Researcher: The target is the chemotaxis protein CheW from Clostridiaceae: MNANVENNKQYVIFKLEDEFYGVPITFVETIEKVTEITRVPNSPHYVKGVINLRGEVVPVIDLRRRFQFQDKELTEESRIIVLALEDINVGFLVEGSSEVLTIEPDDIDKTTNFVNSFDDDYISGIGKVKDRMIIIVNIYKILGIEAN

The starting binder is: SESEAERLEQMLKTLEQIAEMYFAGSDEDDDEAEKKSARRALKAFYLLLFFAGLPPEAIRKAMERLTKLAVKFRERKREERRRRRRRRQ

Here is the predicted structure of the unmutated complex.
């Protein structure tokens, strides 16, 4: 495909628990290999700590813990997806991320209910592309902050 | 077992240590870029305090301490740049 696709249809794909998730590419600053994460005592269980990203302090959310999955050891495929919200940089620690997919709005089902144990508010919809199911996340709900 | 005030102080000491490492270790010579970086670090610390579920008044007081620390390090960096300019002349 030679034409540029509107960024609001593009999703960075990441992996958790053998499922594929998507976050809008317009929020993504960069994707980094996992570096040493500095613990912050007395932070919530789902806050892994902070990283030094080229001199900037970036808090890192452990998405496995946020979604109440069991802990897993980090691997060479583990990544930190650094999001740039208007005045906040924050990282999502994920099991892998190597793809960007275009998902048409008509291919996103926002009415699907989930039977899983985590809060459905973290999920904004289910996208289908090339017979793959992509769970679209709600960044603001994951962070517990208000959208602008 | 620890009181809430003791937990807050322990968390704040850690955030201050992180600030010292990141601000003191910066090689940035551009004052405006350094100001922006410091502002982003303070927002990151605010977010960490928010995640900890602290009451708004406690967050406000913690941010006052962290802001003063950031100002202190920016002044130290400005003085260091002045000394480097004098040595080059």
């Amino acid at each position: 495909m030679n034409a540029n696709v509107e960024n609001n249809k593009q999703y960075v794909i990441f992996k958790l628990e053998d499922e594929f998730y998507g976050v809008p590419i317009t929020f993504v600053e960069t994707i980094e290999k996992v570096t040493e994460i500095t613990r912050v005592p007395n932070s919530p269980h789902y806050v892994k700590g902070v990283i030094n990203l080229r001199g900037e302090v970036v808090p890192v959310i452990d998405l496995r813990r946020r979604f109440q999955f069991q802990d897993k050891e980090l691997t060479e495929e583990s990544r930190i997806i650094v999001l740039a919200l208007e005045d906040i940089n924050v990282g999502f620690l994920v099991e892998g991320s190597s793809e960007v997919l275009t998902i048409e709005p008509d291919d996103i089902d926002k009415t699907t209910n989930f039977v899983n144990s985590f809060d459905d508010d973290y999920i904004s919809g289910i996208g289908k592309v090339k017979d793959r199911m992509i769970i679209i996340v709600n960044i603001y709900k994951i962070l517990g902050i208000e959208a602008n | 077992s620890e009181s809430e005030a003791e937990r807050l102080e322990q968390m704040l000491k850690t955030l201050e240590q992180i600030a010292e490492m990141y601000f003191a270790g910066s090689d940035e010579d551009d004052d405006e870029a350094e100001k922006k970086s410091a502002r982003r670090a303070l927002k990151a610390f605010y977010l960490l305090l928010f995640f900890a579920g602290l009451p708004p008044e406690a967050i406000r007081k913690a941010m006052e301490r962290l802001t003063k620390l950031a100002v202190k390090f920016r002044e130290r960096k400005r003085e260091e740049r002045r000394r480097r300019r004098r040595r080059r002349q």

Modeller: Every structure and effect here is a computer prediction, with no lab measurement behind it.

Researcher: Binder F45 touches target V57, and binder F50 touches target G144 and I145. What do F45Q and F50E do?

Modeller: Computed binding goes down, and no reliable pose emerges. Polar side chains probably cover those nonpolar spots poorly. The starting binder remains the parent sequence, which only an improvement replaces.

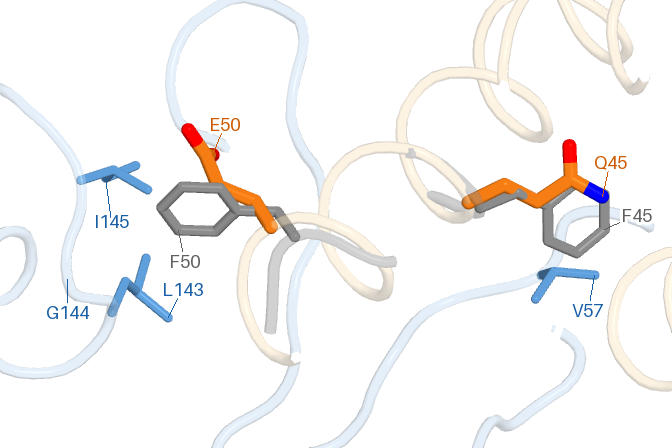
F45Q and F50E near target V57, G144 and I145, with old side chains gray, new ones orange and target residues blue. In every panel, a dashed line is a polar contact in that particular model; a bond that most other predictions lack is treated as absent in the text.

Researcher: What about T14I, A44F and F50V? The old residues meet target P41, V57/P59 and G144/I145, respectively.

Modeller: They are predicted to destabilize the complex greatly, leaving the binder's placement uncertain. Phenylalanine may not fit alanine's space, though no change is isolated.

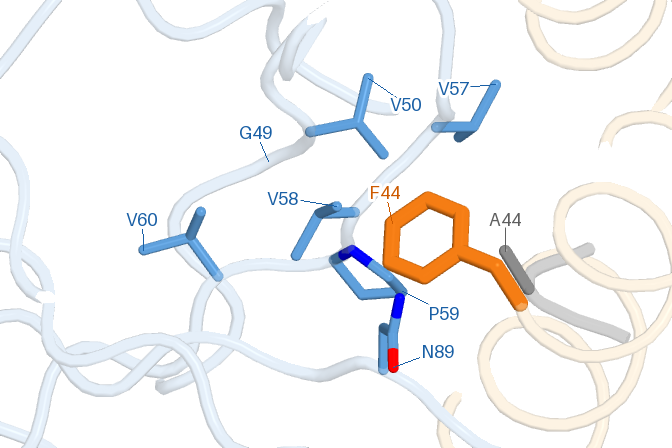
A44F laid onto the parent's pose, near target V50, V57 and P59.

Researcher: And R40K, A44Y and L48I? R40 forms a salt bridge with target E56, while A44 and L48 share target P59.

Modeller: Computed binding falls steeply, without a dependable pose. Crowding at binder position 44 is again plausible.

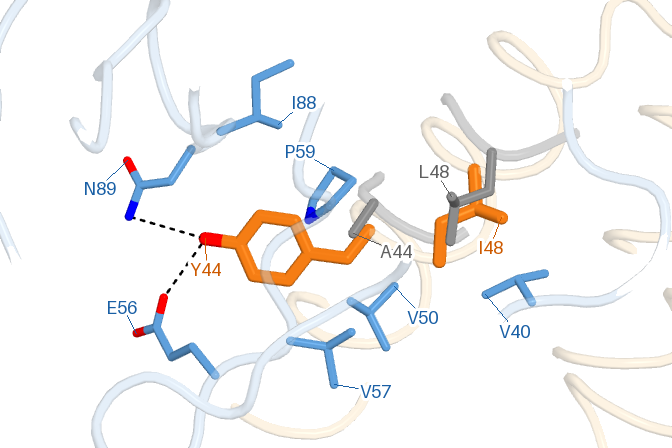
A44Y and L48I near target V50, V57 and P59.

Researcher: Consider I18Y, Y22Q and L48M. I18 and L48 touch target V50, and Y22 hydrogen-bonds to the target backbone at I51 and N52.

Modeller: Strong destabilization is predicted for this candidate. The geometry is unresolved, but losing Y22's ring may remove both packing and the reach for those bonds.

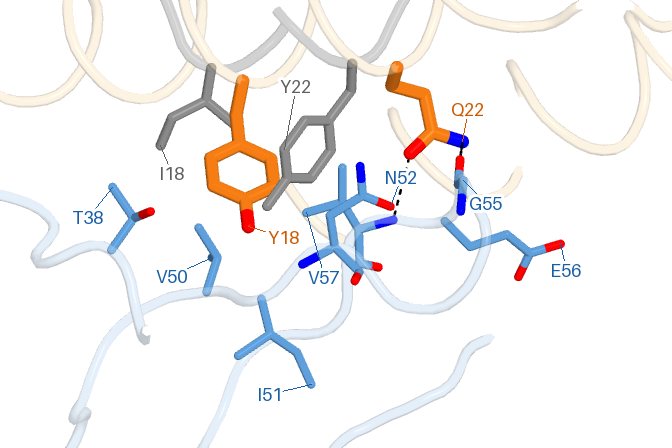
I18Y and Y22Q near target T38, V50, I51 and N52.

Researcher: Binder Q10 hydrogen-bonds to target N42, and binder F51 contacts target P44, V47, I61 and L143. How do Q10E and F51V fare?

Modeller: Computed binding goes up, making this the parent sequence. E10 keeps the bond and adds target P41, while V51 retains only P44. Binder K43 and L47 gain target I88, and binder L48 loses target V50. Removing the ring may let the helix resettle, but either change could be responsible.

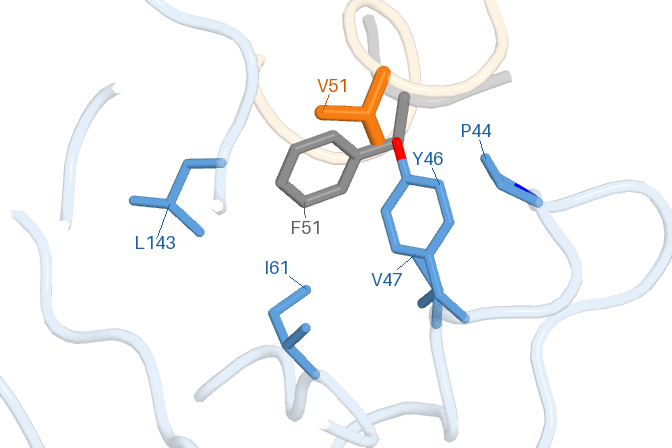
F51V near target P44, V47, I61 and L143.

Researcher: What of R7K, K43L and L47K? R7 has a backbone hydrogen bond with target N42, K43 pairs with target D87, and L47 touches target I88.

Modeller: Computed binding drops sharply, with no trustworthy pose. Losing a salt bridge and putting charge against isoleucine could both hurt.

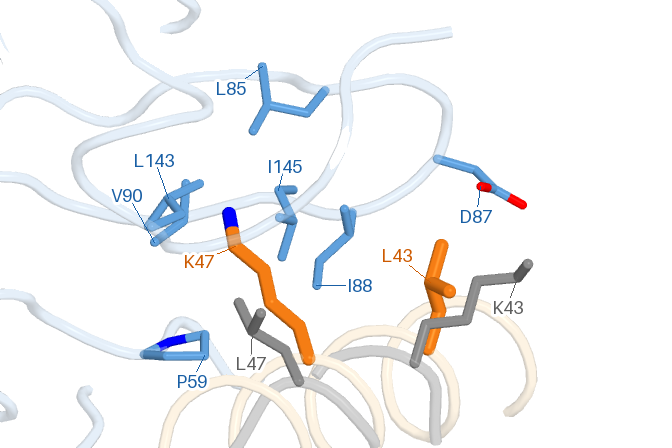
K43L and L47K laid onto the parent's pose, near target D87 and I88.

Researcher: And E10I with F45H? E10 contacts target P41 and N42, and F45 rests on target V57.

Modeller: The pair is predicted to destabilize the complex severely. Placement is unclear, but isoleucine's side chain cannot hydrogen-bond, and histidine may be too polar beside valine.

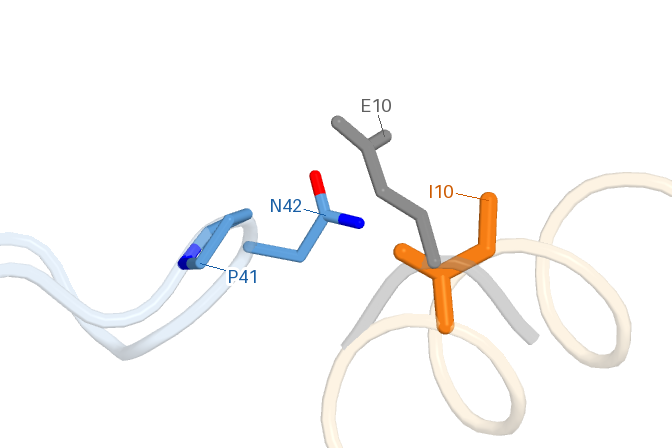
E10I near target P41 and N42.

Researcher: Binder L47 touches only target I88. What does L47F do?

Modeller: Computed binding rises greatly, and the change joins the parent sequence. The ring reaches target P59, I61, I88, L143 and I145, probably filling a hydrophobic hollow that leucine only bordered. Binder S37 also gains a hydrogen bond to target G55's backbone.

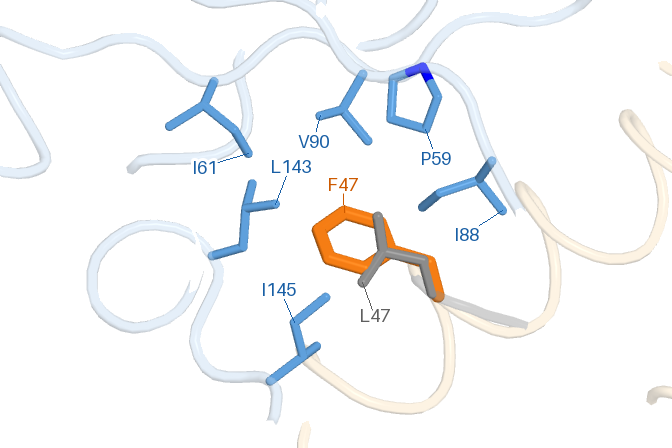
L47F near target P59, I61, I88, L143 and I145.

Researcher: K36E, F73L and E80R replace residues with no steady target contact. What happens?

Modeller: They are predicted to stabilize the complex, so all enter the parent sequence. The new residues do not engage the target consistently either, and binder S37 loses its bond to it. The contacts don't explain this gain.

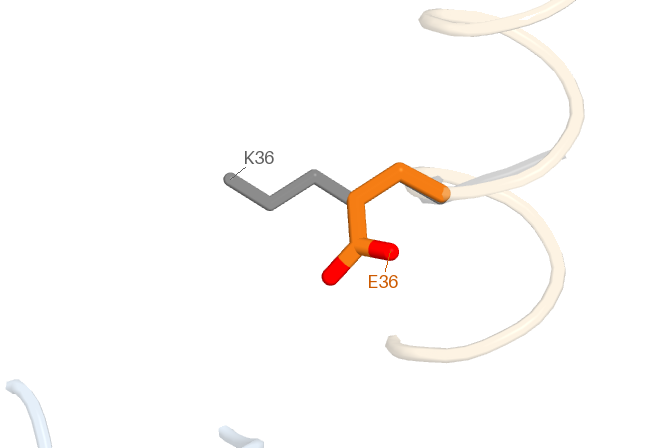
K36E, with no target residue close enough to draw.

Researcher: How about E10L, V51D and A52W? E10 bonds to target N42, V51 touches target P44, and A52 grazes both.

Modeller: Computed binding goes far down. L10 touches N42 without bonding, W52 meets P44, and D51 gains a hydrogen bond to target Y46 and a salt bridge to target R66. These apparently cannot offset the losses, which include binder A44 on target V57 and binder F50 on target I145.

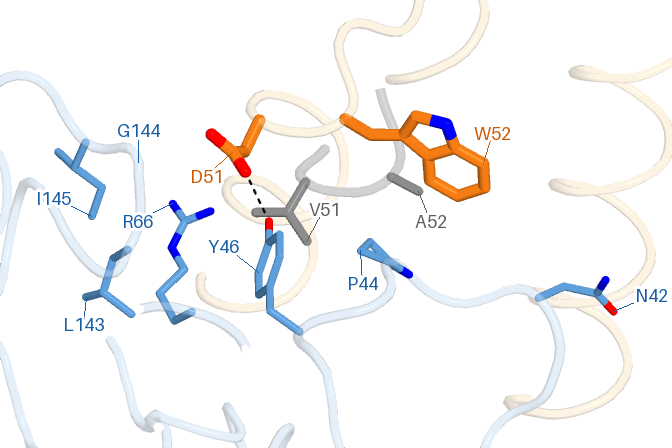
V51D and A52W near target P44, Y46 and R66.

Researcher: And R7E, F45H and V51I, where the old residues contact target N42, V57 and P44, respectively?

Modeller: A large destabilization is predicted. Binder E7 and I51 keep those contacts, but binder H45 and A41 lose V57, and binder F47 trades target I61 for V90. Weaker packing around V57 is a plausible cause.

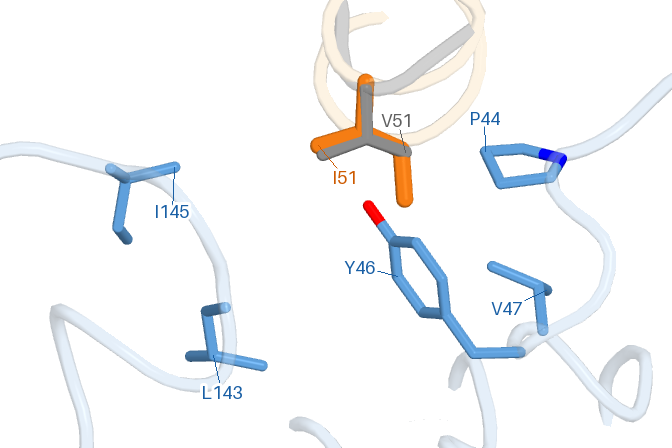
V51I near target P44, Y46 and V47.

Researcher: What about R7G, E10N and L48Y? R7 and E10 bond to target N42, and L48 lies against target P59.

Modeller: Computed binding declines heavily, and no pose is convincing. Tyrosine may crowd the interface, while glycine may loosen the helix.

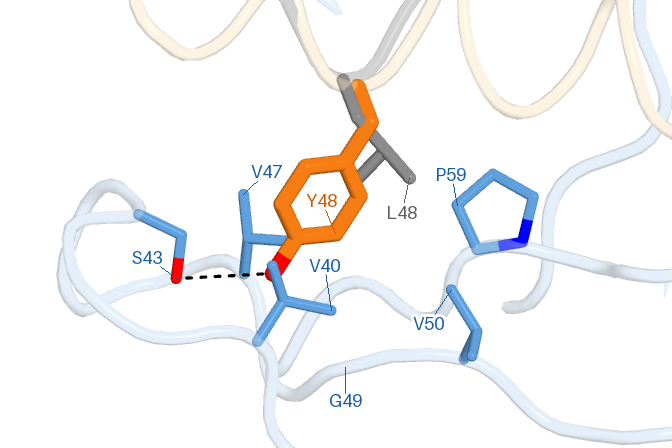
L48Y near target V40, V50 and P59.

Researcher: Binder M11 rests on target V40. How does M11I compare?

Modeller: It is predicted to destabilize the complex. I11 meets target N42 instead, binder L15 loses V40, and binder R7 loses its backbone bond. Methionine's flexible reach probably suits this spot better than a branched side chain.

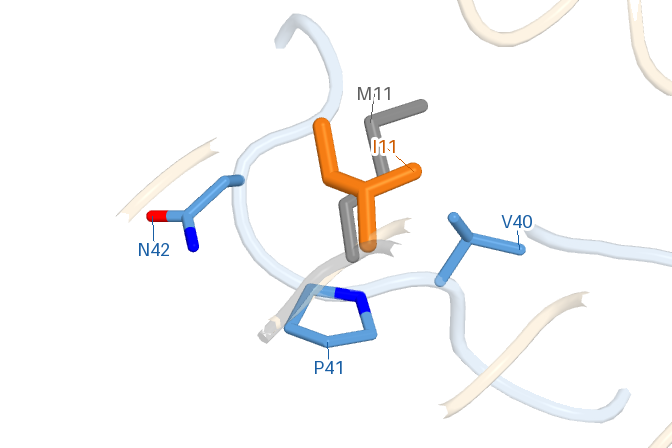
M11I near target V40, P41 and N42.

Researcher: Take L15I, Y22N and A41Y. L15 touches target V40, Y22 spans target I51, N52, E56 and V57, and A41 also meets V57.

Modeller: This candidate's computed binding is far lower. I15 only brushes V40, and N22 hydrogen-bonds to N52 without the ring's packing. Y41 contacts E56 and V57 and bonds to target G55's backbone, apparently too little compensation.

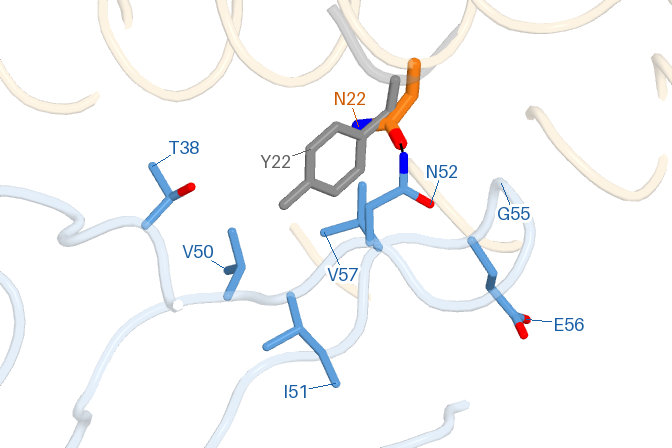
Y22N near target I51, N52, E56 and V57.

Researcher: And R7T, E10A and M11I? R7 and E10 hydrogen-bond to target N42, and M11 covers target V40.

Modeller: Computed binding goes down. T7 touches N42 without the backbone bond, and A10 only skims target P41 and N42. I11 again shifts to N42, and binder L15 loses V40. Since M11I alone is also unfavorable, it may account for much of the decline.

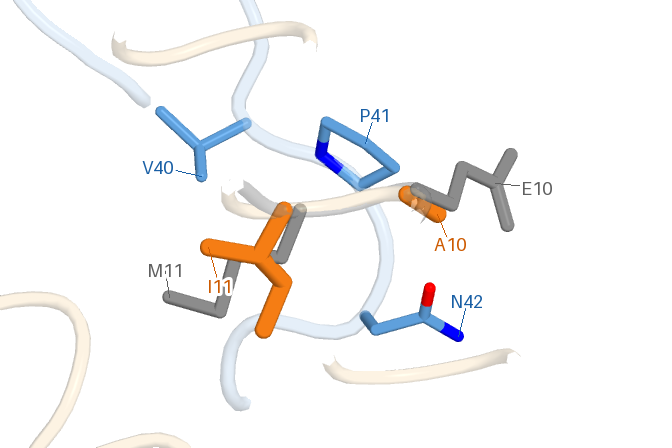
M11I and E10A near target V40, P41 and N42.

Researcher: What does A41L do alone, given alanine's contact with target V57?

Modeller: Computed binding is essentially unchanged, so the parent sequence stays. L41 touches V57 while binder F45 loses it, perhaps an even exchange.

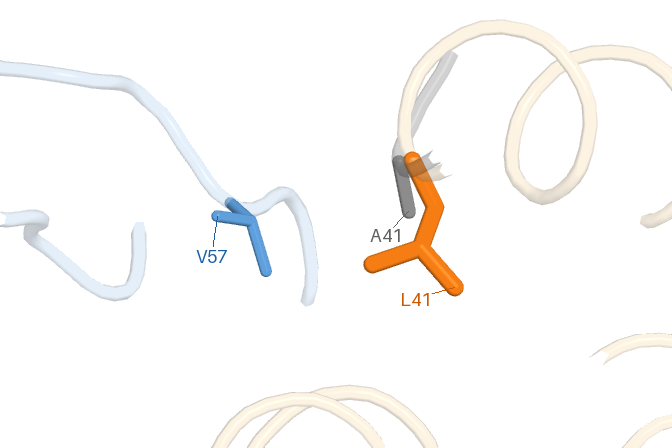
A41L near target V57.

Researcher: Binder M11 sits on target V40, and binder L48 on target P59. How does a candidate with M11E and L48V fare?

Modeller: It is predicted to destabilize the complex strongly, and its placement cannot be trusted. A charge beside V40 and a shorter reach toward P59 could each contribute.

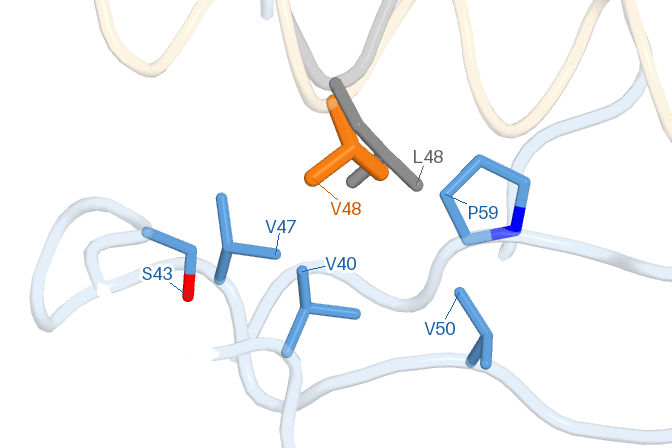
L48V near target V40, V50 and P59.

Researcher: Which candidate is best overall?

Modeller: The one carrying Q10E, K36E, L47F, F51V, F73L and E80R. Its computed binding is far above the starting binder's, and its interface is predicted with confidence. Its sequence is: SESEAERLEEMLKTLEQIAEMYFAGSDEDDDEAEKESARRALKAFYFLLFVAGLPPEAIRKAMERLTKLAVKLRERKRERRRRRRRRRQ

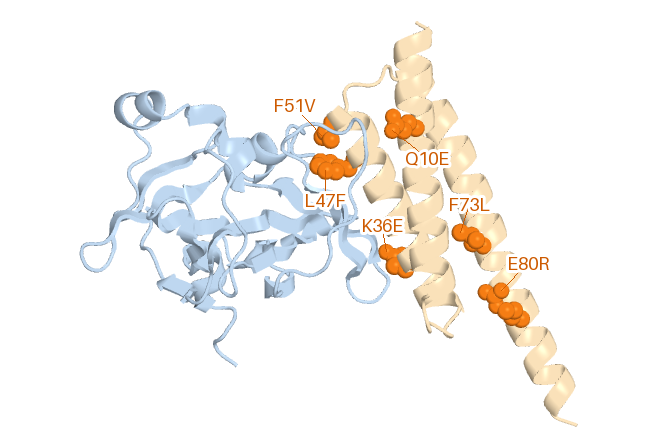
The final complex, with the target pale blue, the binder pale orange and side chains that differ from the start as orange spheres.

Researcher: What does this target want from a binder?

Modeller: The predictions favor a largely nonpolar face across two helices, bordered by polar contacts. The clearest preference is phenylalanine at binder position 47, against target P59, I61, I88, L143 and I145. Methionine at binder position 11, on target V40, is favored over isoleucine, while binder position 41 accepts alanine or leucine against target V57.

The rest is less certain, because those changes come in groups. On the first helix, the predictions favor keeping nonpolar L15 and I18 against target V40 and V50, Y22's ring and hydroxyl beside target N52, and a hydrogen-bonding side chain such as E10 for target N42. On the second, they favor small A44, nonpolar F45, L48 and F50, compact V51, and positive R40 and K43 opposite target E56 and D87.

They disfavor candidates that put aromatic rings at binder positions 44 or 48, shorten Y22, or place polar or charged side chains at binder positions 11, 45, 47, 50 or 51, even when a new salt bridge appears.